The target is a ferroxidase from Bilateria, possibly a single domain of it.

Target sequence: MGGVFTGTAHCCVRCVRYHDPVVVDVTPREPLSPATYEAVCEETLESLCSALEELLETAASQPGVDVELSNGVLTVKLGEAGTYVINKQSPNQQIWLSSPVSGPKRYDFVDDGWVYRRDGLQLHELLSRELSQLLGTSVDLSSCSHTGS

Starting minibinder sequence: QPFEFDKEEIRRELLELLDGNPLAPKYIEMFISAMTDDGYFEPSSQEEVREAARRFADQLRRR

Structure prediction before any mutation:
């Protein structure tokens, strides 16, 4: 490729076509039932809460650092770095995020993961990147539930 | 032409509905963003946005 691409040319083109089975699949996926949405959303928020509590365990005694999940709202306070709010949004079957780094985003549940349609980035991927940068260490959330694998 | 709603009215209403909640500013920005920057909700009137805002605030107050 010299064109190239990069490889990437075949990979990019094929990955897009290969990864979009809706184009070749004439049977659409069924929407989530309300009960299924509630379960996957709760599992997502609970596993994030547990992972972040463990990650911040030694910092939790510092002023302004706290992780709490209550009533479908996960709040992650990081002192001077700001506060993340991650909450369920049942009417839209979404999770809504307020990031102190990147602002508000809205995630849909697709293929066992939470994806923001405008940029294609998954919730756990964005959180790992931003938290790694804010905390100065590698943050790995891949053991959480519903990370899109 | 897309309908542009009165954001400051909605901010004031949400501040009132979420009075006492220290995270109200973040919730308000999350709501305004969903109503303006996302293709998932396209309101056609101010009343549709008010109704959505009231449902959002009710959801946050109940639990």
């Amino acid at each position: 490729m010299g064109g190239v691409f990069t490889g990437t040319a075949h990979c990019c083109v094929r990955c897009v076509r290969y990864h979009d089975p809706v184009v070749v699949d004439v049977t659409p996926r069924e929407p989530l039932s309300p009960a299924t949405y509630e379960a996957v959303c709760e599992e997502t928020l609970e596993s994030l809460c547990s992972a972040l509590e463990e990650l911040l365990e030694t910092a939790a005694s510092q002023p302004g650092v706290d992780v709490e999940l209550s009533n479908g709202v996960l709040t992650v306070k990081l002192g001077e770095a700001g506060t993340y709010v991650i909450n369920k949004q049942s009417p839209n079957q979404q999770i809504w995020l307020s990031s102190p780094v990147s602002g508000p985003k809205r995630y849909d549940f697709v293929d066992d993961g939470w994806v923001y349609r405008r940029d294609g980035l998954q919730l756990h991927e964005l959180l790992s990147r931003e938290l790694s940068q804010l905390l100065g260490t590698s943050v790995d959330l891949s053991s959480c539930s519903h990370t899109g694998s | 032409q897309p309908f542009e709603f009165d954001k400051e009215e909605i901010r004031r209403e949400l501040l009132e509905l979420l009075d006492g909640n220290p995270l109200a500013p973040k919730y308000i920005e999350m709501f305004i963003s969903a109503m303006t920057d996302d293709g998932y909700f396209e309101p056609s009137s101010q009343e549709e946005v008010r109704e959505a805002a009231r449902r959002f605030a009710d959801q946050l107050r109940r639990r």

All structures and outcomes described here are computed predictions, assessed where the two proteins meet, and none has been measured.

## Candidate 1: E29V and Y40D

Together, E29V in binder helix 2 and Y40D in a loop are predicted to weaken binding. V29 rests against target P104, which the glutamate only grazed. Y40 lay against target Q94 and R117 and hydrogen-bonded to D108 and R117, whereas D40 forms salt bridges with R106 and R117 in a shifted pose. These may not make up for the lost ring, but the two mutations cannot be judged separately.

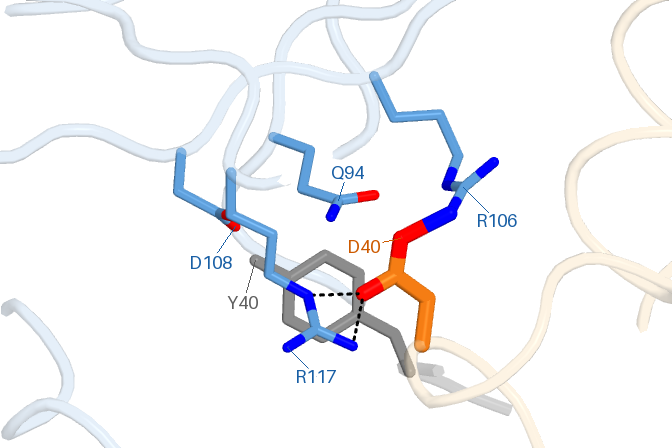
Y40D near target Q94, R106, D108 and R117, with the old side chain gray, the new one orange and target residues blue. Throughout, dashed lines are the polar contacts of just the one model drawn; a bond that most other predictions lack is treated as absent in the text.

## Candidate 2: L23W

L23W, in helix 2, makes the binder far less likely to bind, by the model. The leucine sits against V85 on a target strand, and with tryptophan no reliable complex emerges. The large indole probably does not fit there, and the starting design is kept.

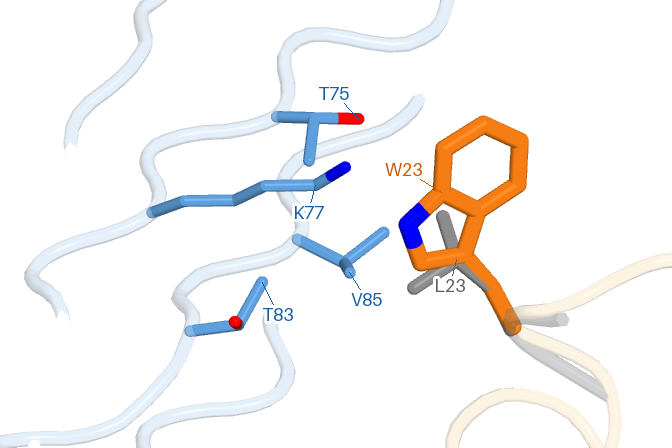
L23W laid onto the earlier pose, near target T75, K77, T83 and V85.

## Candidate 3: Y27F

Y27F, also in helix 2, comes out ahead in the prediction. The tyrosine touched target V85, while phenylalanine reaches both V73 and V85. Removing the hydroxyl likely suits this pair of nonpolar side chains, even though binder Y40 loses its hydrogen bond to target R117. This becomes the best design so far, and Y27F is carried forward.

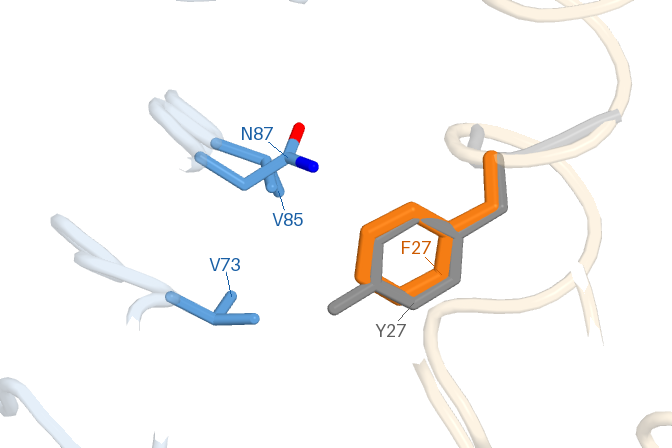
Y27F beside target V73, V85 and N87.

## Candidate 4: Q59E

Q59E, in helix 3, leaves predicted binding about the same. The glutamate keeps the contact with target P91 but loses the glutamine's hydrogen bond to Q89. New contacts from binder D38, Y40 and F41 may offset that loss. The mutation is not adopted here.

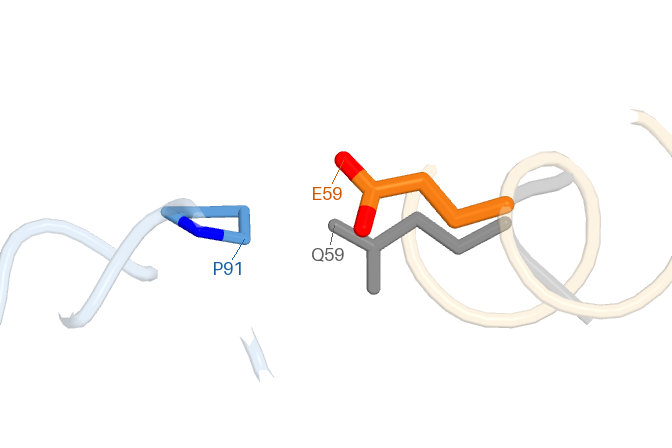
Q59E beside target P91, with the old binder laid onto the new pose.

## Candidate 5: D38Y

The loop mutation D38Y is predicted to be tolerated, without benefit. The aspartate formed salt bridges with target R106 and R118, and the tyrosine finds no lasting partner. These charge pairs seem dispensable, perhaps because water competes for them, but D38 stays.

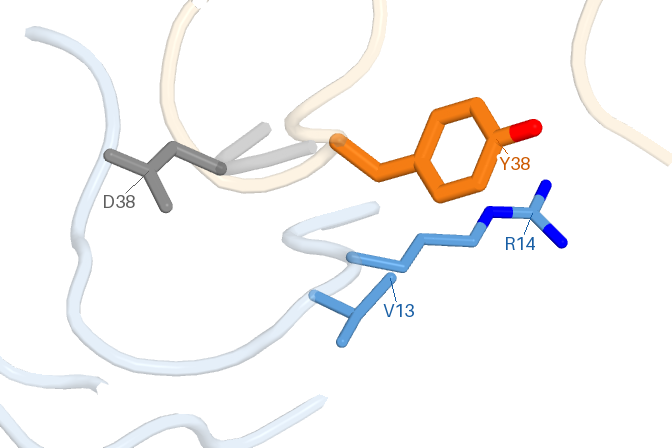
D38Y with target V13 and R14, the old binder laid onto the new pose.

## Candidate 6: F27S

Predicted binding is much weaker with F27S. The phenylalanine covered target V73 and V85, and with serine the model cannot place the binder with confidence. A small polar side chain presumably leaves bare the valine surface that tyrosine covers in part and phenylalanine more fully.

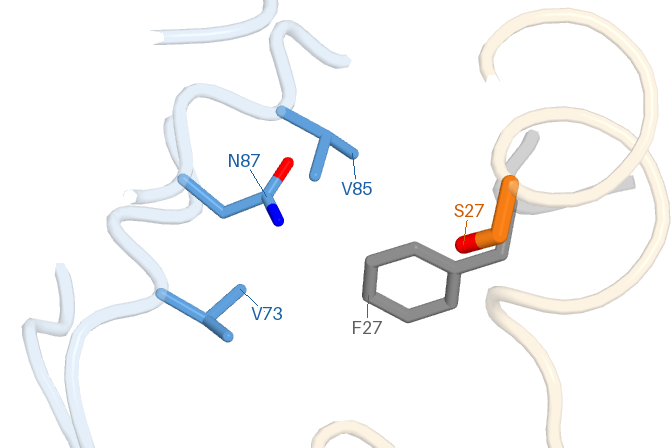
F27S near target V73, V85 and N87.

## Candidate 7: E29R

E29R is predicted to be very damaging. In the best design so far, E29 hydrogen-bonds to target S98 and lies against P104. Arginine only brushes G103 and P104, and binder K26 also loses its hydrogen bond to S98. The longer, oppositely charged side chain appears to unsettle the polar contacts around this serine.

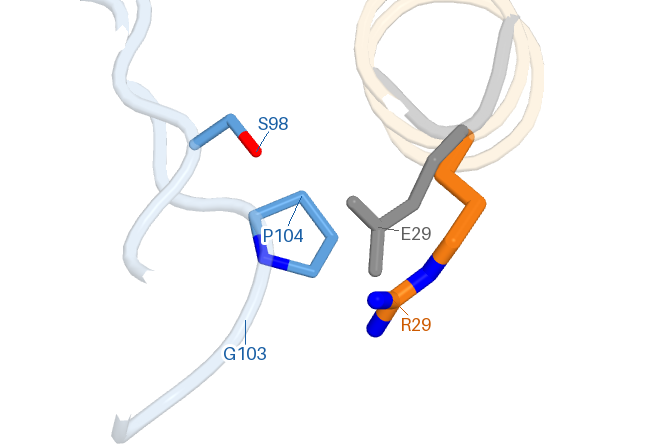
E29R near target S98, G103 and P104.

## Candidate 8: M30W

M30W, in helix 2, falls far behind in the prediction. Methionine lies across target strand residues W96, L97 and S98, whereas tryptophan yields no dependable pose. A slim, flexible chain can probably follow this surface in a way that a rigid double ring cannot.

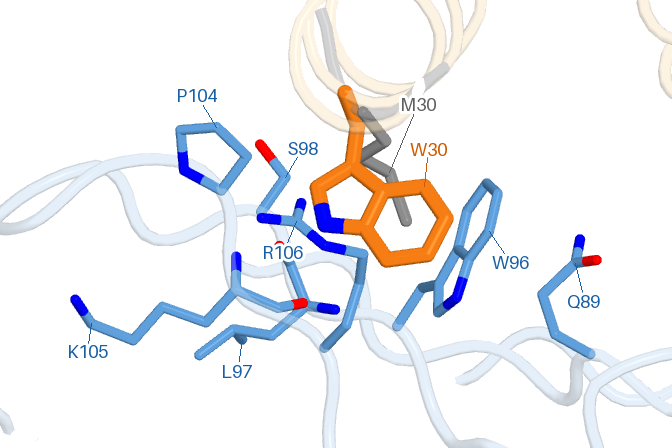
M30W laid onto the earlier pose, near target W96, L97, S98 and R106.

## Candidate 9: Q59E and R63Q

Pairing Q59E with R63Q, at the binder's C-terminus, makes no real difference in the prediction. E59 again keeps target P91 and gives up the hydrogen bond to Q89. Q63 touches target loop residue N71 and hydrogen-bonds to it through the backbone, where R63 had no stable contact. A bond at a mobile chain end may be worth little, and neither mutation is kept.

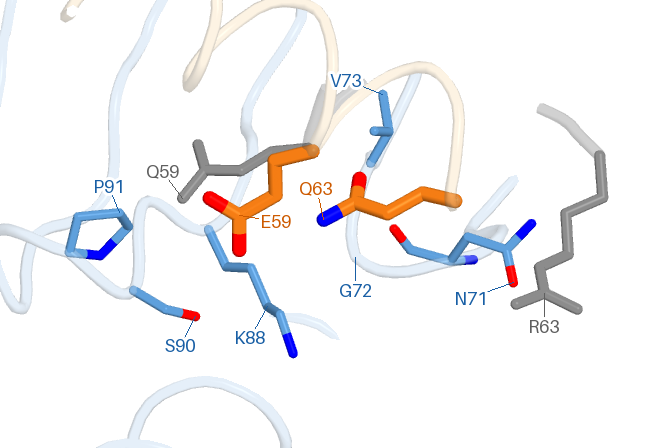
R63Q and Q59E near target N71, K88, S90 and P91, with the old binder laid onto the new pose.

## Candidate 10: K26M and Q59L

K26M in helix 2 and Q59L in helix 3 are together predicted to weaken binding sharply. K26 lay along target T83, V85 and S98, hydrogen-bonding to the T83 backbone and to S98, while Q59 bonded to Q89. Neither new side chain can make such bonds, and no credible pose remains. The lost polar contacts are a plausible cause, though each mutation's share is unknown.

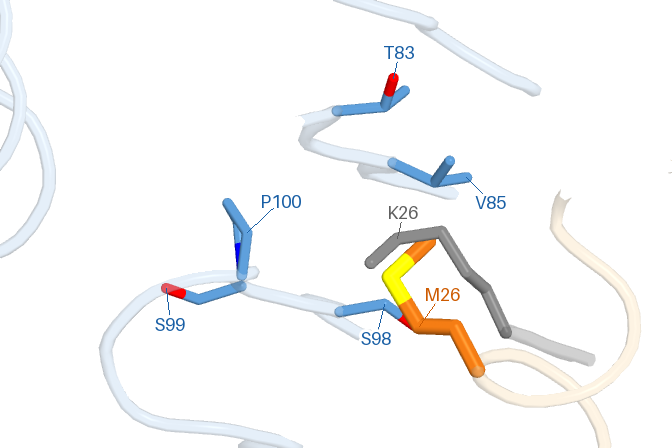
K26M near target T83, V85 and S98.

## Candidate 11: F56M

With F56M, in helix 3, the binder is about as likely to bind as before, by the model. Phenylalanine pressed against target Q89 and W96, which methionine scarcely reaches. Binder F41 gains contacts with target N92 and W96, possibly compensating. F56 is retained.

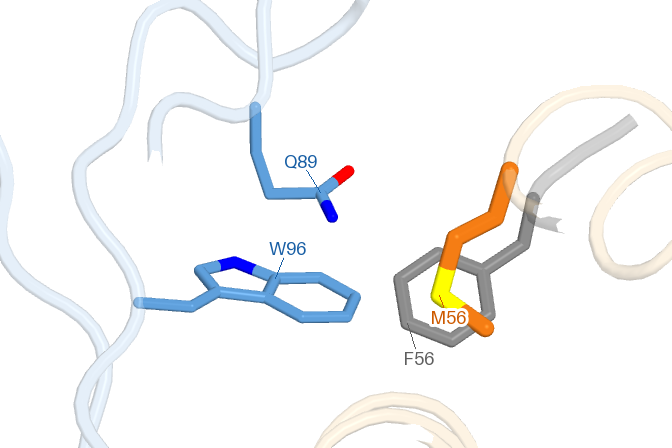
F56M beside target Q89 and W96.

## Candidate 12: A34E

A34E, in helix 2, comes out far behind in the prediction. Like alanine, glutamate touches target W96, and it adds a salt bridge with R106. The contacts alone do not explain the drop. One possibility is that a larger, charged group is costly to confine beside the tryptophan ring.

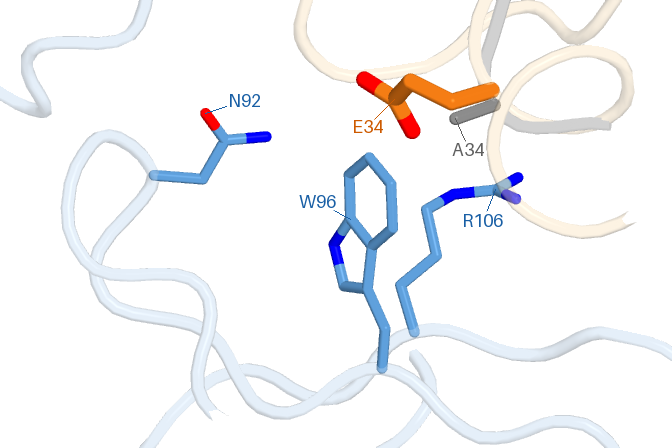
A34E near target N92, W96 and R106, with the old binder laid onto the new pose.

## Candidate 13: F31Q

Predicted binding holds steady with F31Q, in helix 2. Glutamine settles against target W96, which phenylalanine only skimmed, and binder D38 and R63 gain hydrogen bonds involving the backbone. The position evidently does not need a ring, but the mutation is not carried forward.

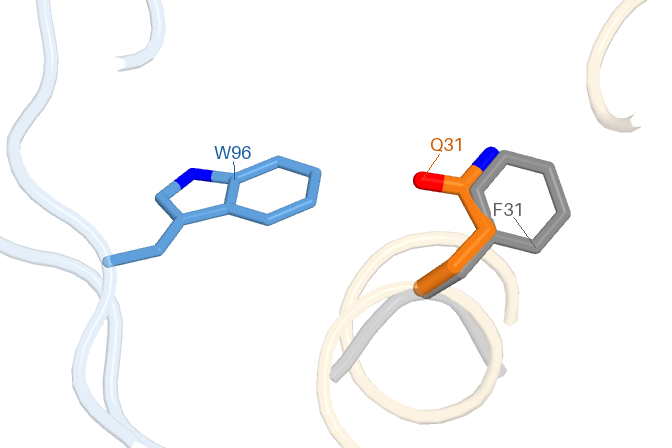
F31Q beside target W96.

## Candidate 14: F31L

F31L makes the binder less likely to bind, by the model. Leucine also makes fuller contact with target W96 than phenylalanine does, so the contacts do not account for the decline. Since glutamine is tolerated, nonpolar character alone does not seem to be what this position rewards.

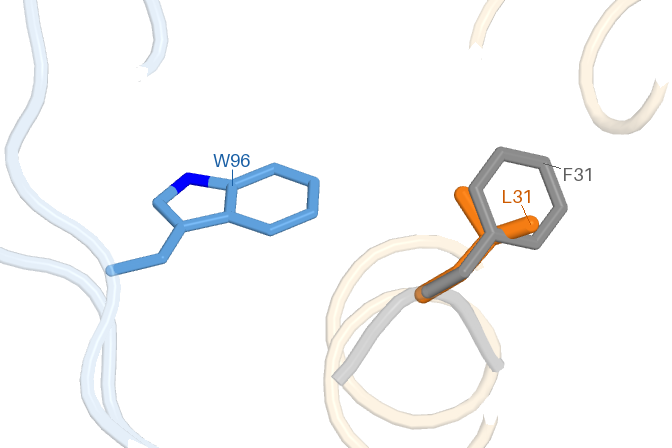
F31L beside target W96.

## Candidate 15: F31I and Q59E

F31I combined with Q59E is predicted to strengthen binding. I31 rests on target W96, and the pose shifts. E59 now lies along target Q89, S90 and P91, hydrogen-bonding to S90 where glutamine bonded to Q89. Binder F56 gains a backbone hydrogen bond to Q89 and contact with P91, while K26 lets go of S98.

Q59E alone was neutral and F31I is not tested alone, so the gain may come from isoleucine or from the pairing. Both mutations enter the best design so far.

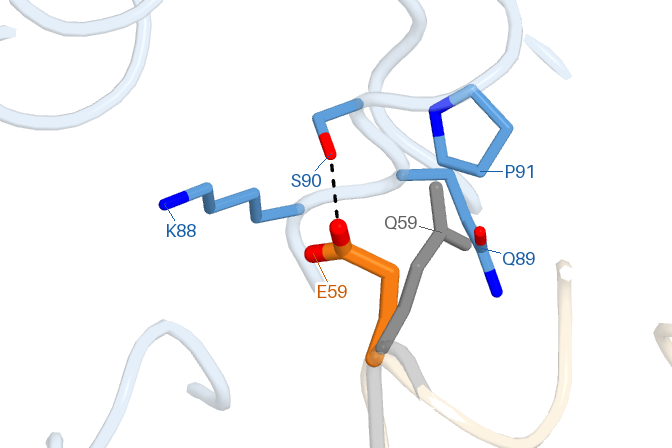
Q59E near target K88, Q89, S90 and P91, with the old binder laid onto the new pose.

## Candidate 16: R63Q

On this background, R63Q is predicted to be neutral. Arginine had no persistent target contact, and glutamine only grazes target N71. The terminal residue again appears to contribute little, and R63 stays.

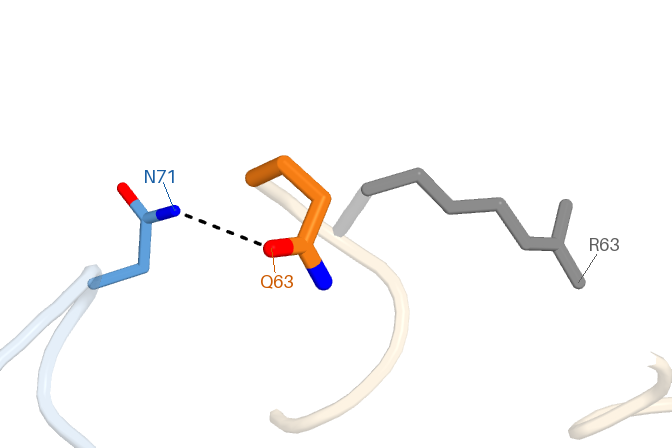
R63Q near target N71, with the old binder laid onto the new pose.

## Candidate 17: I31R

Predicted binding is far weaker with I31R. Arginine still touches target W96, but the pose moves. Binder K26 regains target S98 and M30 reaches V85, while F56 loses its backbone bond to Q89 and its contact with P91, and E59 comes away from Q89. The long, charged side chain seems to undo the seating of helix 3 gained in candidate 15.

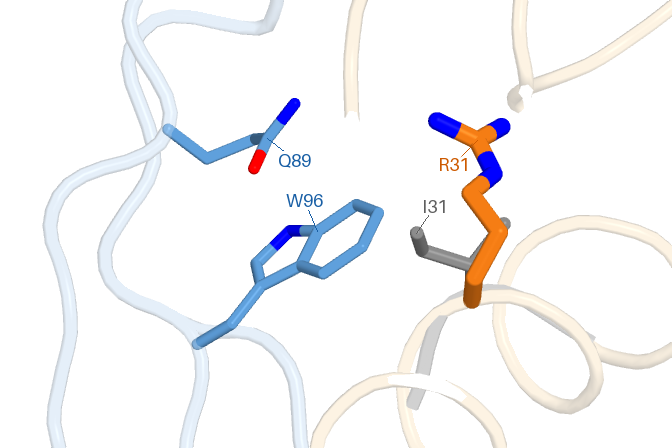
I31R near target Q89 and W96.

## Candidate 18: R62S

R62S, in the C-terminal tail, comes out level in the prediction. Serine hydrogen-bonds to target N71, which arginine hardly reached, and the pose shifts. As with position 63, a bond to this loop brings no evident benefit, so R62 is kept.

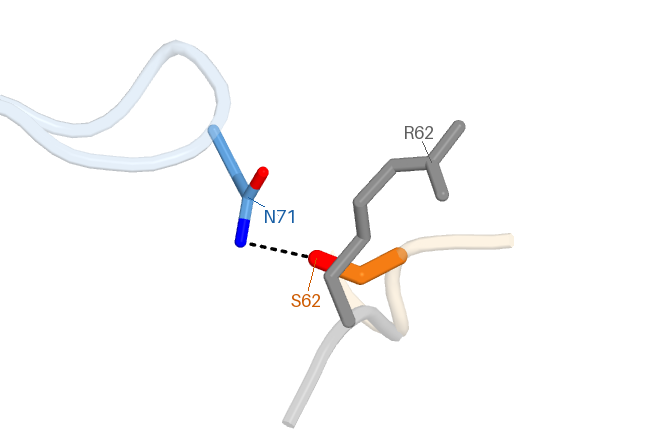
R62S beside target N71.

## Candidate 19: F56Y

F56Y is predicted to be advantageous. Tyrosine preserves the ring's contacts with target Q89, P91, N92 and W96 and the backbone bond to Q89, and it adds a hydrogen bond to N92. The hydroxyl likely helps because it has a polar partner within reach.

The pose also shifts. Binder D37 trades its salt bridges with target R106 and R118 for a backbone bond to R118, while D38 pairs with R106 and hydrogen-bonds to Y116. F56Y is carried forward.

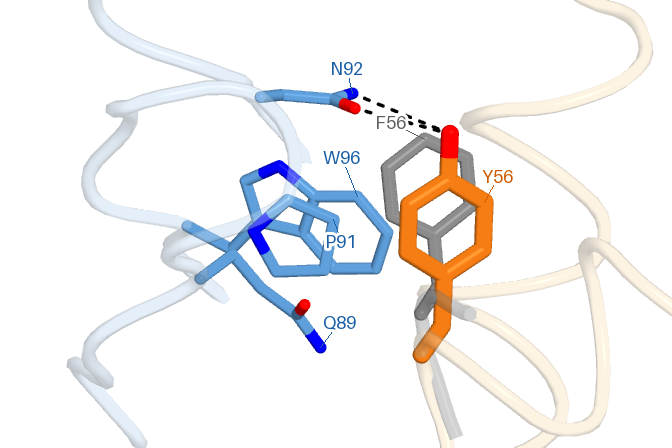
F56Y among target Q89, P91, N92 and W96.

## The resulting design

Candidate 19 is the best design overall, carrying Y27F, F31I, F56Y and Q59E. Its interface is modelled with confidence, and its predicted binding is much stronger than that of the starting design.

Final sequence: QPFEFDKEEIRRELLELLDGNPLAPKFIEMIISAMTDDGYFEPSSQEEVREAARRYADELRRR

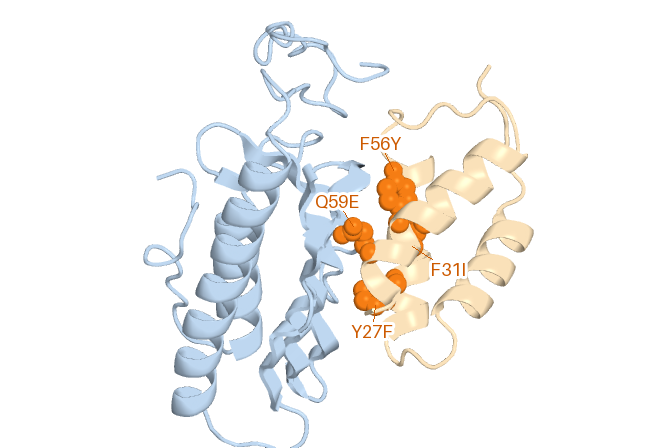
The final complex, with the target pale blue, the binder pale orange and the side chains that differ from the start as orange spheres.

## What the target wants from a binder

The predictions favor a closely fitted helix 2 across the target's strands. Leucine at binder position 23 and phenylalanine at 27 cover target V85, with F27 also reaching V73. Flexible methionine at 30 and small alanine at 34 meet target W96, joined by isoleucine at 31, which was favored together with E59. K26 and E29 are best left in place, although the evidence for K26 comes from a double mutation.

On helix 3, the predictions favor side chains that combine packing with hydrogen bonding: tyrosine at 56 for target N92 and glutamate at 59 for S90. A ring hydroxyl thus appears useful beside asparagine and better omitted beside valines.

They disfavor tryptophan at 23 or 30, serine at 27, arginine at 29 or 31, leucine at 31 and glutamate at 34. Positions 38, 62 and 63 tolerate the substitutions tried, and extra salt bridges or terminal hydrogen bonds do not by themselves ensure stronger predicted binding.